The target is the epsilon subunit of ATP synthase F1 from the canis group, or possibly one domain of it. The site is mostly beta strand, with neighbouring loops and a short stretch of helix.

Target sequence: MKYLSVEFITPDAFLEVTNVLSITSYTVDGEFVILPGHEKYIIELRSGIIKLKVDTGLSLFYILNPILKVDLYNCKILANQFINACDVNAVILKKYKQDIEKILHCISDKALLKMAQMQLNFINQIVS

Starting antibody Fv: VH: EVQLVESGGGLVQPGGSLRLSCAASGFSVSERVIHWVRQAPGKGLEWVAAISPSSGRTYYADSVKGRFTISADTSKNTAYLQMNSLRAEDTAVYYCSRTVGYNGLGVWGQGTLVTVSS VL: DIQMTQSPSSLSASVGDRVTITCRASQDVGSYVAWYQQKPGKAPKLLIYSASNLQSGVPSRFSGSRSGTDFTLTISSLQPEDFATYYCQQQARRPWTFGQGTKVEIK

The two are predicted to dock like this:
């Protein structure tokens, strides 16, 4: 029996999730499901929830600006941030929000400002 | 059965080099992140390096960065740790390991001893 | 680097005792902490991954828990084969650091 190996990769973090039976993710066109043996494919996903079915149940992650790449049994999810849903902590997310808000008025580059606003919107989705 | 077997350890002088091998069976090294972890005699565990063959990414502890190189050869189903410019503090048993679950190191080899001494 | 501080460094216990070992992360690591058992001359053995998930083949007397950045390994009723050294490890951020170890000895 073959499984997917899923790697979440951000600039400062890395998580490998093994024994994944399926990945359910979402694009602008709707739900996208990946099974072991999937042909090589690269796709930009919506920020939000991604679901990993593992032997012990369902694991949920919140992901920001994800790009998914799959090749047969290996899946890479490159993202600005990921959070396991069971690790959500309202105190930590509120602090992260406040830190972003403190630097907003110091950001002059339009691309960086857009990115900071996207992170705020993402946090607000998780905590609401 | 999933197994890892290390080899290539031995006695080497400071400044010398060794290449450790981690032969895998029961799975392909291309399917998992492979780690090297070391343990100095009488001391605790220290993470050394990791390779994700699927992404090509390699990771190193600061203590070995620039001196050690981790690699994998899928055709031989083997990971390697090239250790250069060895120092006395590199003396340890070196384990290779494979992840399970959420970055847990669930499969370990038996270890290979590297002794760096003049 | 994220430091993992284990306590105690050693303890003495009798067969049947409840044993707890703690590990504190210097920064938030989510639930990405594993626990290992190591006997002399042997490789480490994974007990718990992702803070509280029992590895296949590990006896149910072992359990793990998390409170913020504090992680606990519990052995509900110590058995003769449980006298060993125990390590925690975070795998949230590079480098993936271990605690210093806790040696569990027979009383």
């Amino acid at each position: 029996m073959k499984y997917l190996s899923v790697e979440f990769i951000t600039p400062d973090a890395f998580l490998e999730v093994t024994n994944v039976l399926s990945i359910t993710s979402y694009t602008v066109d709707g739900e996208f499901v990946i099974l072991p043996g999937h042909e090589k494919y690269i796709i930009e996903l919506r920020s939000g929830i991604i679901k990993l079915k593992v032997d012990t149940g369902l694991s949920l992650f919140y992901i920001l600006n994800p790009i998914l790449k799959v090749d047969l049994y290996n899946c890479k999810i490159l993202a600005n941030q990921f959070i396991n849903a069971c690790d959500v902590n309202a105190v930590i997310l509120k602090k992260y929000k406040q830190d972003i808000e403190k630097i907003l008025h110091c950001i002059s580059d339009k691309a960086l400002l857009k990115m900071a606003q996207m992170q705020l919107n993402f946090i607000n989705q998780i905590v609401s | 059965e999933v197994q890892l077997v290390e080899s290539g350890g031995g006695l080497v002088q400071p400044g010398g080099s060794l290449r450790l091998s981690c032969a895998a069976s029961g799975f392909s090294v291309s399917e998992r992140v492979i780690h090297w972890v070391r343990q100095a005699p009488g001391k605790g565990l220290e993470w050394v390096a990791a390779i994700s063959p699927s992404s090509g990414r390699t990771y190193y502890a600061d203590s070995v960065k620039g001196r050690f190189t981790i690699s994998a050869d899928t055709s031989k189903n083997t990971a390697y740790l090239q250790m250069n410019s060895l120092r006395a503090e590199d003396t340890a048993v070196y384990y290779c390991s494979r992840t399970v679950g959420y970055n847990g190191l669930g499969v370990w080899g038996q270890g290979t001893l590297v002794t760096v001494s003049s | 680097d994220i430091q993992m501080t284990q306590s105690p460094s050693s303890l003495s216990a009798s067969v049947g005792d409840r044993v707890t070992i703690t590990c504190r992360a210097s920064q938030d690591v989510g639930s990405y902490v594993a626990w290992y058992q190591q006997k002399p001359g042997k490789a480490p053995k994974l007990l718990i991954y992702s803070a509280s998930n029992l590895q296949s083949g590990v006896p149910s007397r072992f359990s793990g828990s998390r409170s913020g950045t504090d992680f606990t390994l519990t052995i509900s009723s110590l058995q003769p084969e449980d006298f060993a050294t125990y390590y925690c490890q975070q795998q949230a951020r590079r480098p993936w650091t271990f605690g210093q170890g806790t040696k569990v000895e027979i009383k």

Numbering is sequential along each chain rather than by an antibody scheme. Binder residues carry VH or VL, and all others belong to the target. Every structure and binding effect here is a computed estimate that experiments would have to confirm.

At the start, CDR-H3 lies along target F14 to T18, CDR-H1 reaches the same stretch and S5, and CDR-H2 meets E7, I9, N74 and K76. The VL contacts include target D12, F14, L15 and D87. Each round mutates the template, meaning the best design so far.

## Round 1: VH 31

Basically, E to R at VH position 31 pushes predicted binding upward. In CDR-H1, the glutamate offers only a backbone hydrogen bond to target S5. Arginine keeps that bond, adds one to the Y3 backbone and rests against Y73, so its reach and hydrogen bond donors probably help. Elsewhere, VH H35 meets F14 and VL R94 bonds to the backbones of P11 and D12, while VH G101 loses a bond to T18. The mutation is kept.

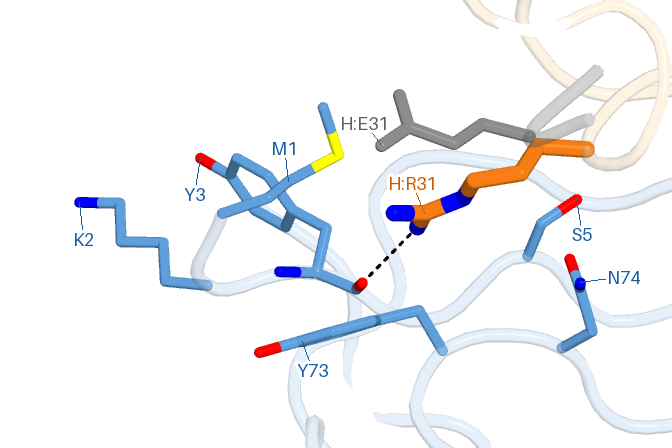
E to R at VH 31 near target Y3, S5 and Y73, with the old side chain gray, the new one orange and target residues blue. These views use one predicted model apiece and draw its polar contacts as dashes; the text counts only contacts that most of the models share.

## Round 2: VL 93

With R to L at VL position 93 in place, the binder is predicted to underperform the template by a wide margin. This CDR-L3 arginine forms a salt bridge with target D12 in the starting design but only grazes it in the template. The variant cannot be placed reliably on the target. Losing a positive charge near D12 may matter, though so faint a contact hardly explains the drop. Arginine stays.

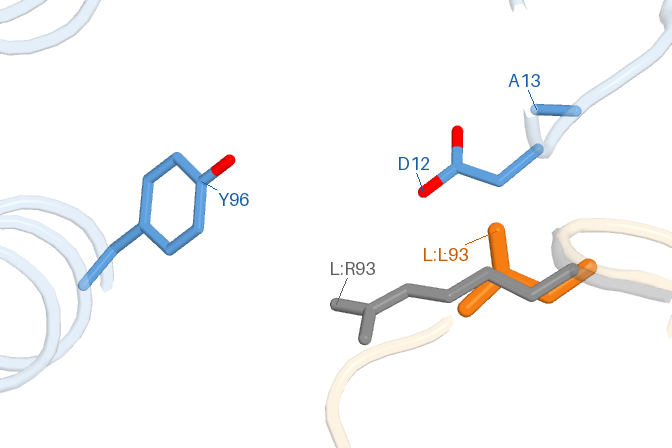
R to L at VL 93, with target D12, A13 and Y96.

## Round 3: VH 32 and 101

According to the prediction, R to K at VH position 32 with G to W at VH position 101 makes the binder much worse at holding the target. In the template, VH R32 leans on target T18 and VH G101 brushes E16 and T18. No dependable binding arrangement emerges for the variant. Tryptophan may be too bulky beside the strand, but the lysine could share the blame. Both are dropped.

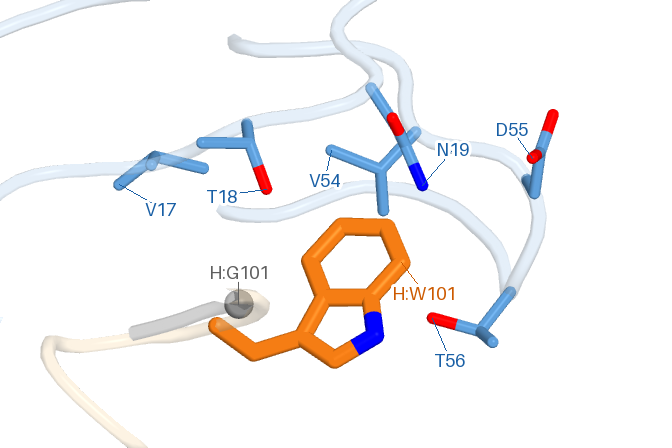
G to W at VH 101, with target V17, T18, N19 and V54.

## Round 4: VH 101 and 102

G to Q at VH position 101 with Y to F at VH position 102 basically pushes modelled binding upward. Where glycine has little contact, glutamine lies against target V17 and T18 and hydrogen bonds to both the backbone and side chain of T18. Phenylalanine gives up the tyrosine's bond to S59, stays on hydrophobic L15 and V17, and pairs its backbone with that of E16.

The closer fit of CDR-H3 seems to outweigh VL R94 losing its contacts with A13 and F14. Both mutations enter the template, and neither can be credited alone.

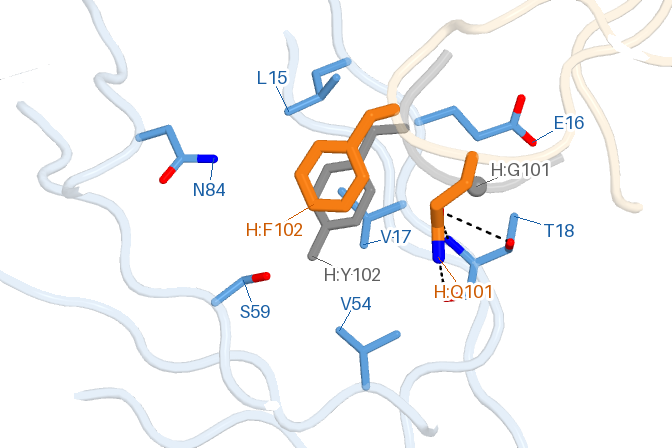
G to Q at VH 101 and Y to F at VH 102, with target L15 to T18 and S59.

## Round 5: VH 101 and 102

With Q to G at VH position 101 and F to I at VH position 102, the binder is expected to underperform the template. Glycine bonds to target T18 through its backbone but cannot replace the glutamine's packing. Isoleucine still covers L15 and V17, yet the backbone pairing with E16 disappears, as does the bond from VH V100 to T18. Hydrophobic contact alone appears insufficient here, and the template is unchanged.

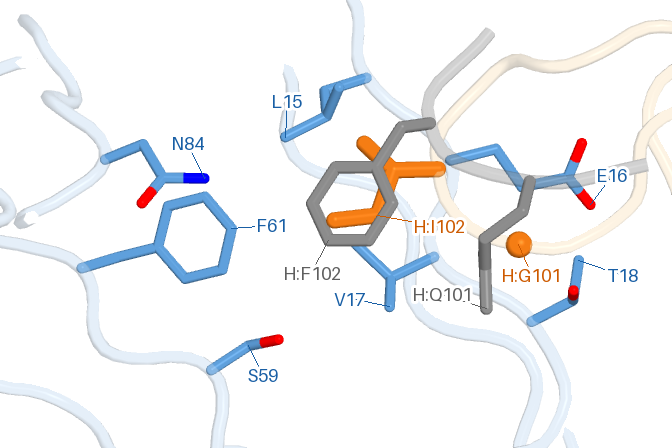
Q to G at VH 101 and F to I at VH 102, with target L15 to T18.

## Round 6: VH 52

According to the prediction, S to E at VH position 52 makes the binder worse at holding the target. The small CDR-H2 serine hydrogen bonds to target E7. Glutamate gains a salt bridge with K76 but presses its negative charge against E7, and the contacts of VH R32 with T18 and VH S55 with K76 are lost. Repulsion probably costs more than the bridge returns, and serine stays.

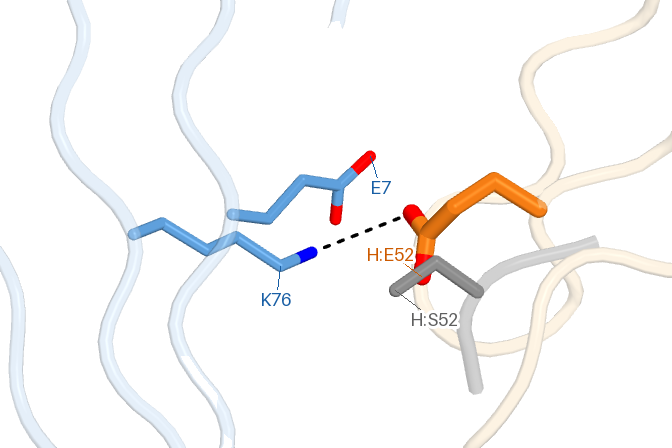
S to E at VH 52, with target E7 and K76.

## Round 7: VH 103

Basically, N to F at VH position 103 pushes predicted binding sharply downward. This CDR-H3 asparagine hydrogen bonds to the target backbone at F14 and E16 while touching L15. The variant has no trustworthy placement, plausibly because a phenyl ring needs more room and cannot make the amide's bonds. The mutation is discarded.

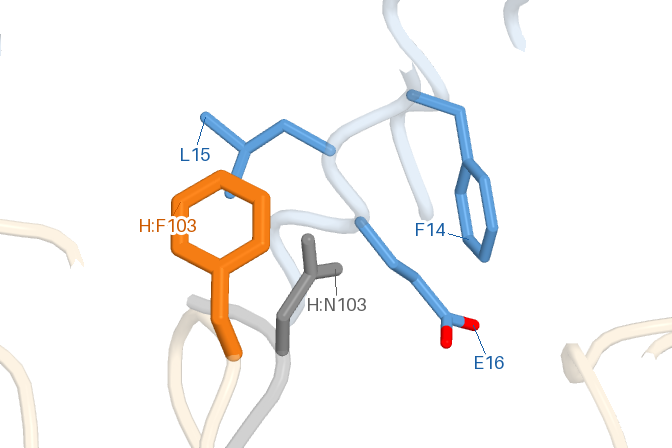
N to F at VH 103, laid onto the template's pose beside target F14, L15 and E16.

## Round 8: VH 100, 101, 103 and VL 91

This round combines V to E at VH position 100, Q to H at VH position 101, N to D at VH position 103 and Q to R at VL position 91. With these in place, the binder is predicted to fall far short of the template. The three original VH residues hydrogen bond along target F14 to T18, while VL Q91 just skims F14.

The variant's position is too uncertain to read new contacts. Three added charges and two lost CDR-H3 amides could disrupt that bonding, but no single cause is isolated. None is kept.

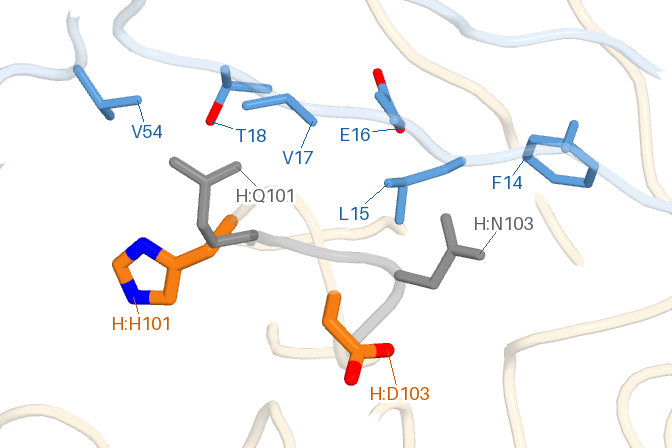
Q to H at VH 101 and N to D at VH 103, laid onto the template's pose beside target F14 to T18.

## Round 9: VH 57

According to the prediction, R to L at VH position 57 makes the binder better at holding the target. Both side chains sit against target I9 from CDR-H2, so the contacts alone do not explain the gain. A compact nonpolar leucine may simply suit an isoleucine neighbour better than a flexible, charged arginine does. Leucine joins the template.

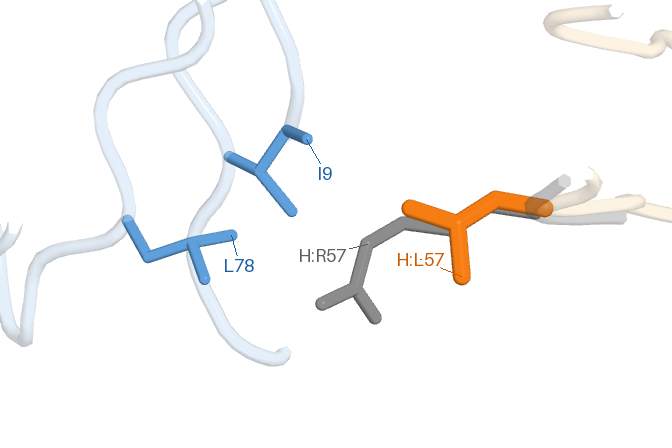
R to L at VH 57, with target I9 and L78.

## Round 10: VL 29 and 30

V to P at VL position 29 with G to S at VL position 30 pushes computed binding upward. In CDR-L1, serine settles against target D87, which glycine scarcely reaches. Neither residue at VL 29 makes a lasting target contact, although adding proline and removing glycine could stiffen the loop. Their effects cannot be separated, and both carry forward.

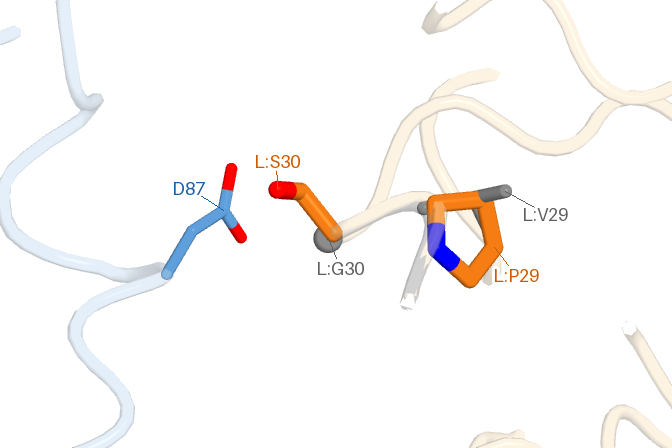
V to P at VL 29 and G to S at VL 30, with target D87.

## Round 11: VH 100

With V to A at VH position 100 in place, the binder roughly matches the template in predicted binding. Either residue bonds to target T18 through its backbone, which probably explains why trimming the side chain matters little. VH R31 picks up a contact with N74, while VL R94 loses its backbone bond to D12. The template keeps valine.

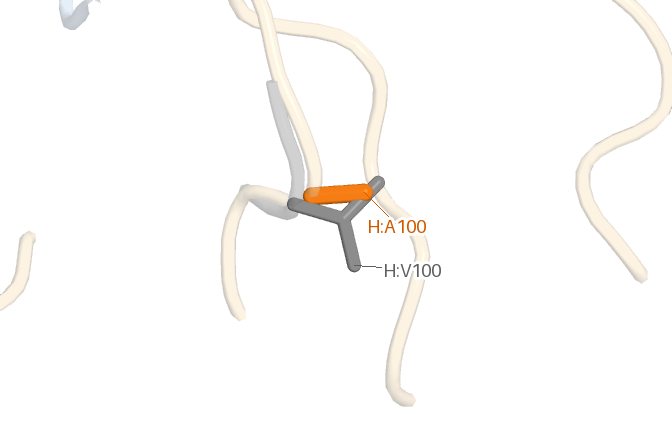
V to A at VH 100, with no target residue close enough to draw.

## Round 12: VH 101 and VL 94

According to the prediction, Q to G at VH position 101 with R to K at VL position 94 leaves the binder far worse at holding the target. Lysine preserves the charge and the contacts with target D12 and F14 but lacks the arginine's bond to the P11 backbone. Glycine bonds to T18 but loses the glutamine's packing on V17 and T18.

VH F102 gains contacts with S59 and F61 while losing its bond to E16, and VH V100 lets go of T18. This suggests a looser grip on the strand, though either mutation could contribute. Both are dropped.

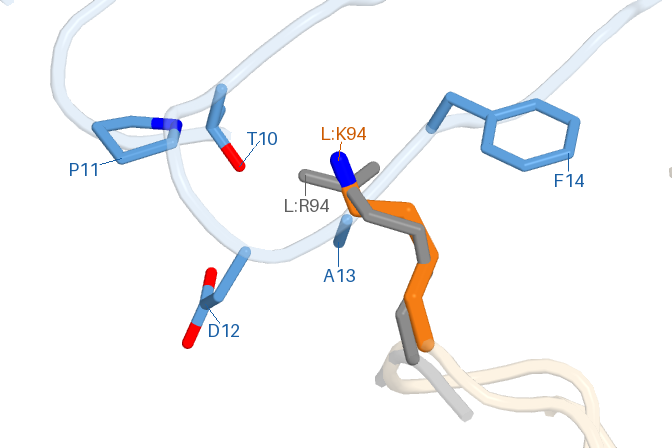
R to K at VL 94, with target P11, D12 and F14.

## Round 13: VH 101 and 102

Q to G at VH position 101 and F to I at VH position 102, repeated on the newer template, push predicted binding steeply downward. As in round 5, the glutamine's packing goes, along with the backbone bonds from VH 102 to target E16 and VH 100 to T18. A new bond from VL R94 to the A13 backbone apparently does not compensate. The contacts leave the larger drop unexplained, and the template stands.

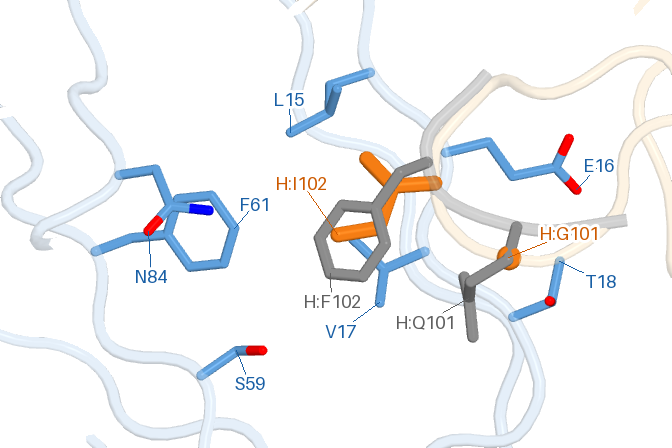
Q to G at VH 101 and F to I at VH 102, with target L15 to T18, S59 and F61.

## Round 14: VH 53, 100 and VL 33, 52

The mutations are P to K at VH position 53, V to A at VH position 100, V to R at VL position 33 and S to D at VL position 52. With all four in place, the binder is predicted to outperform the template. VH 100 keeps its backbone bond to target T18, and the other three make no consistent target contact before or after.

VH R31 gains packing and a backbone bond with N74, and VH S54 bonds to E7. In exchange, VH S55 leaves K76, VL D28 leaves I92 and VL R94 loses its backbone bond to D12. Removing proline might let CDR-H2 adjust, but that is untested. Since alanine alone is about neutral in round 11, the gain probably involves the others. All four are kept.

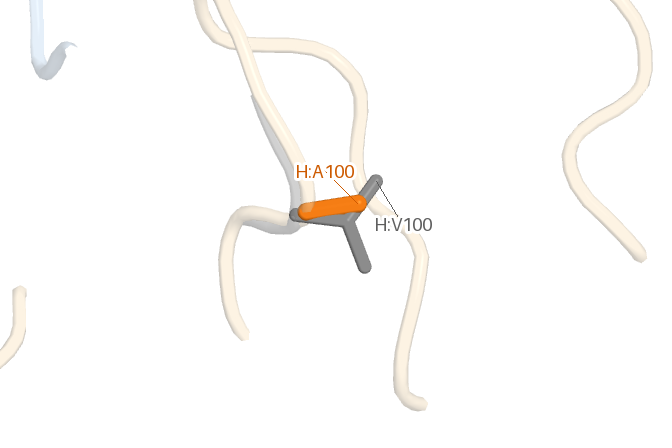
V to A at VH 100, with no target residue near enough to show.

## Round 15: VH 59 and 103

According to the prediction, Y to F at VH position 59 with N to Q at VH position 103 makes the binder much worse at holding the target. Either ring at VH 59 rests on target F14. Glutamine at VH 103 retains the L15 contact and a bond to the E16 backbone, but loses the bond to F14 and the backbone pairing with E16.

VH Q101 also loses its V17 contact and a bond to T18, and VH H35 leaves F14, although VH S54 gains K76 and VH L57 gains F14. The longer amide probably fits the strand poorly, but it is not tested alone. Neither mutation is kept.

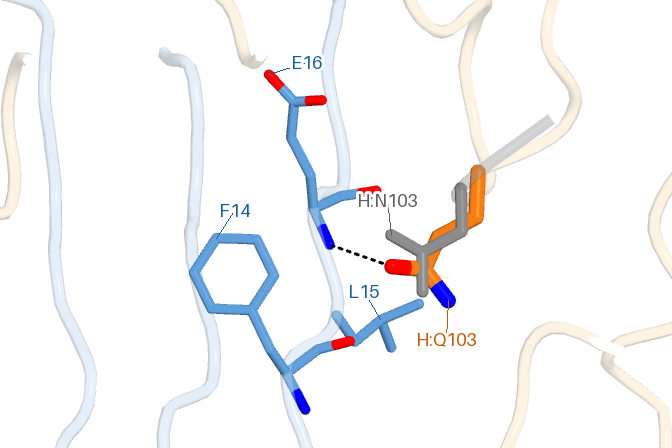
N to Q at VH 103, with target F14, L15 and E16.

## The resulting design

The best design comes from round 14 and is predicted to bind far better than the start. It carries R31, K53, L57, A100, Q101 and F102 in VH, and P29, S30, R33 and D52 in VL.

Final sequence: VH: EVQLVESGGGLVQPGGSLRLSCAASGFSVSRRVIHWVRQAPGKGLEWVAAISKSSGLTYYADSVKGRFTISADTSKNTAYLQMNSLRAEDTAVYYCSRTAQFNGLGVWGQGTLVTVSS VL: DIQMTQSPSSLSASVGDRVTITCRASQDPSSYRAWYQQKPGKAPKLLIYSADNLQSGVPSRFSGSRSGTDFTLTISSLQPEDFATYYCQQQARRPWTFGQGTKVEIK

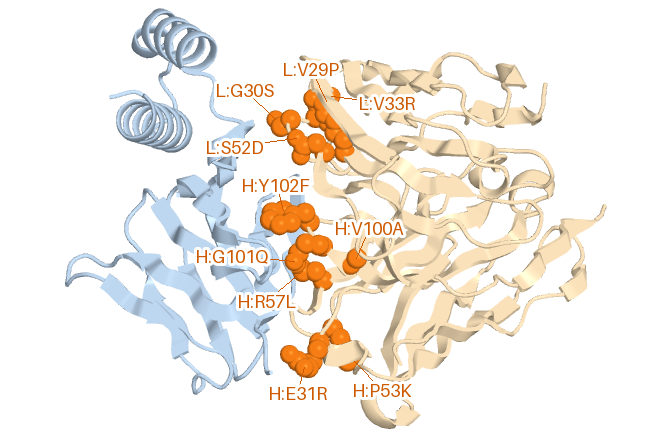
The whole final complex, with the target pale blue, the binder pale orange and side chains that differ from the start as orange spheres.

The predictions favor a binder that follows target F14 to T18 with well-placed hydrogen bonds. That means a short amide at VH N103, and VH Q101 paired with aromatic VH F102 over L15, V17 and T18. VH 100 works through its backbone and accepts valine or alanine. Target F14 is surrounded by VH V33, H35 and Y59 and VL W96.

Around this core, they favor arginine at VH 31, a small hydroxyl at VH 52 beside E7 and leucine at VH 57 against I9. On VL, the best design retains arginines at 93 and 94 near the target's P11 and D12 loop, and meets D87 with VL S30, S31 and R66.

They argue against negative charge beside target E7, a bulky ring at VH 103 and leucine at VL 93. Combinations that put tryptophan at VH 101, return it to glycine, or change the length or charge of VH N103 also fare poorly, even when the substitutions look conservative.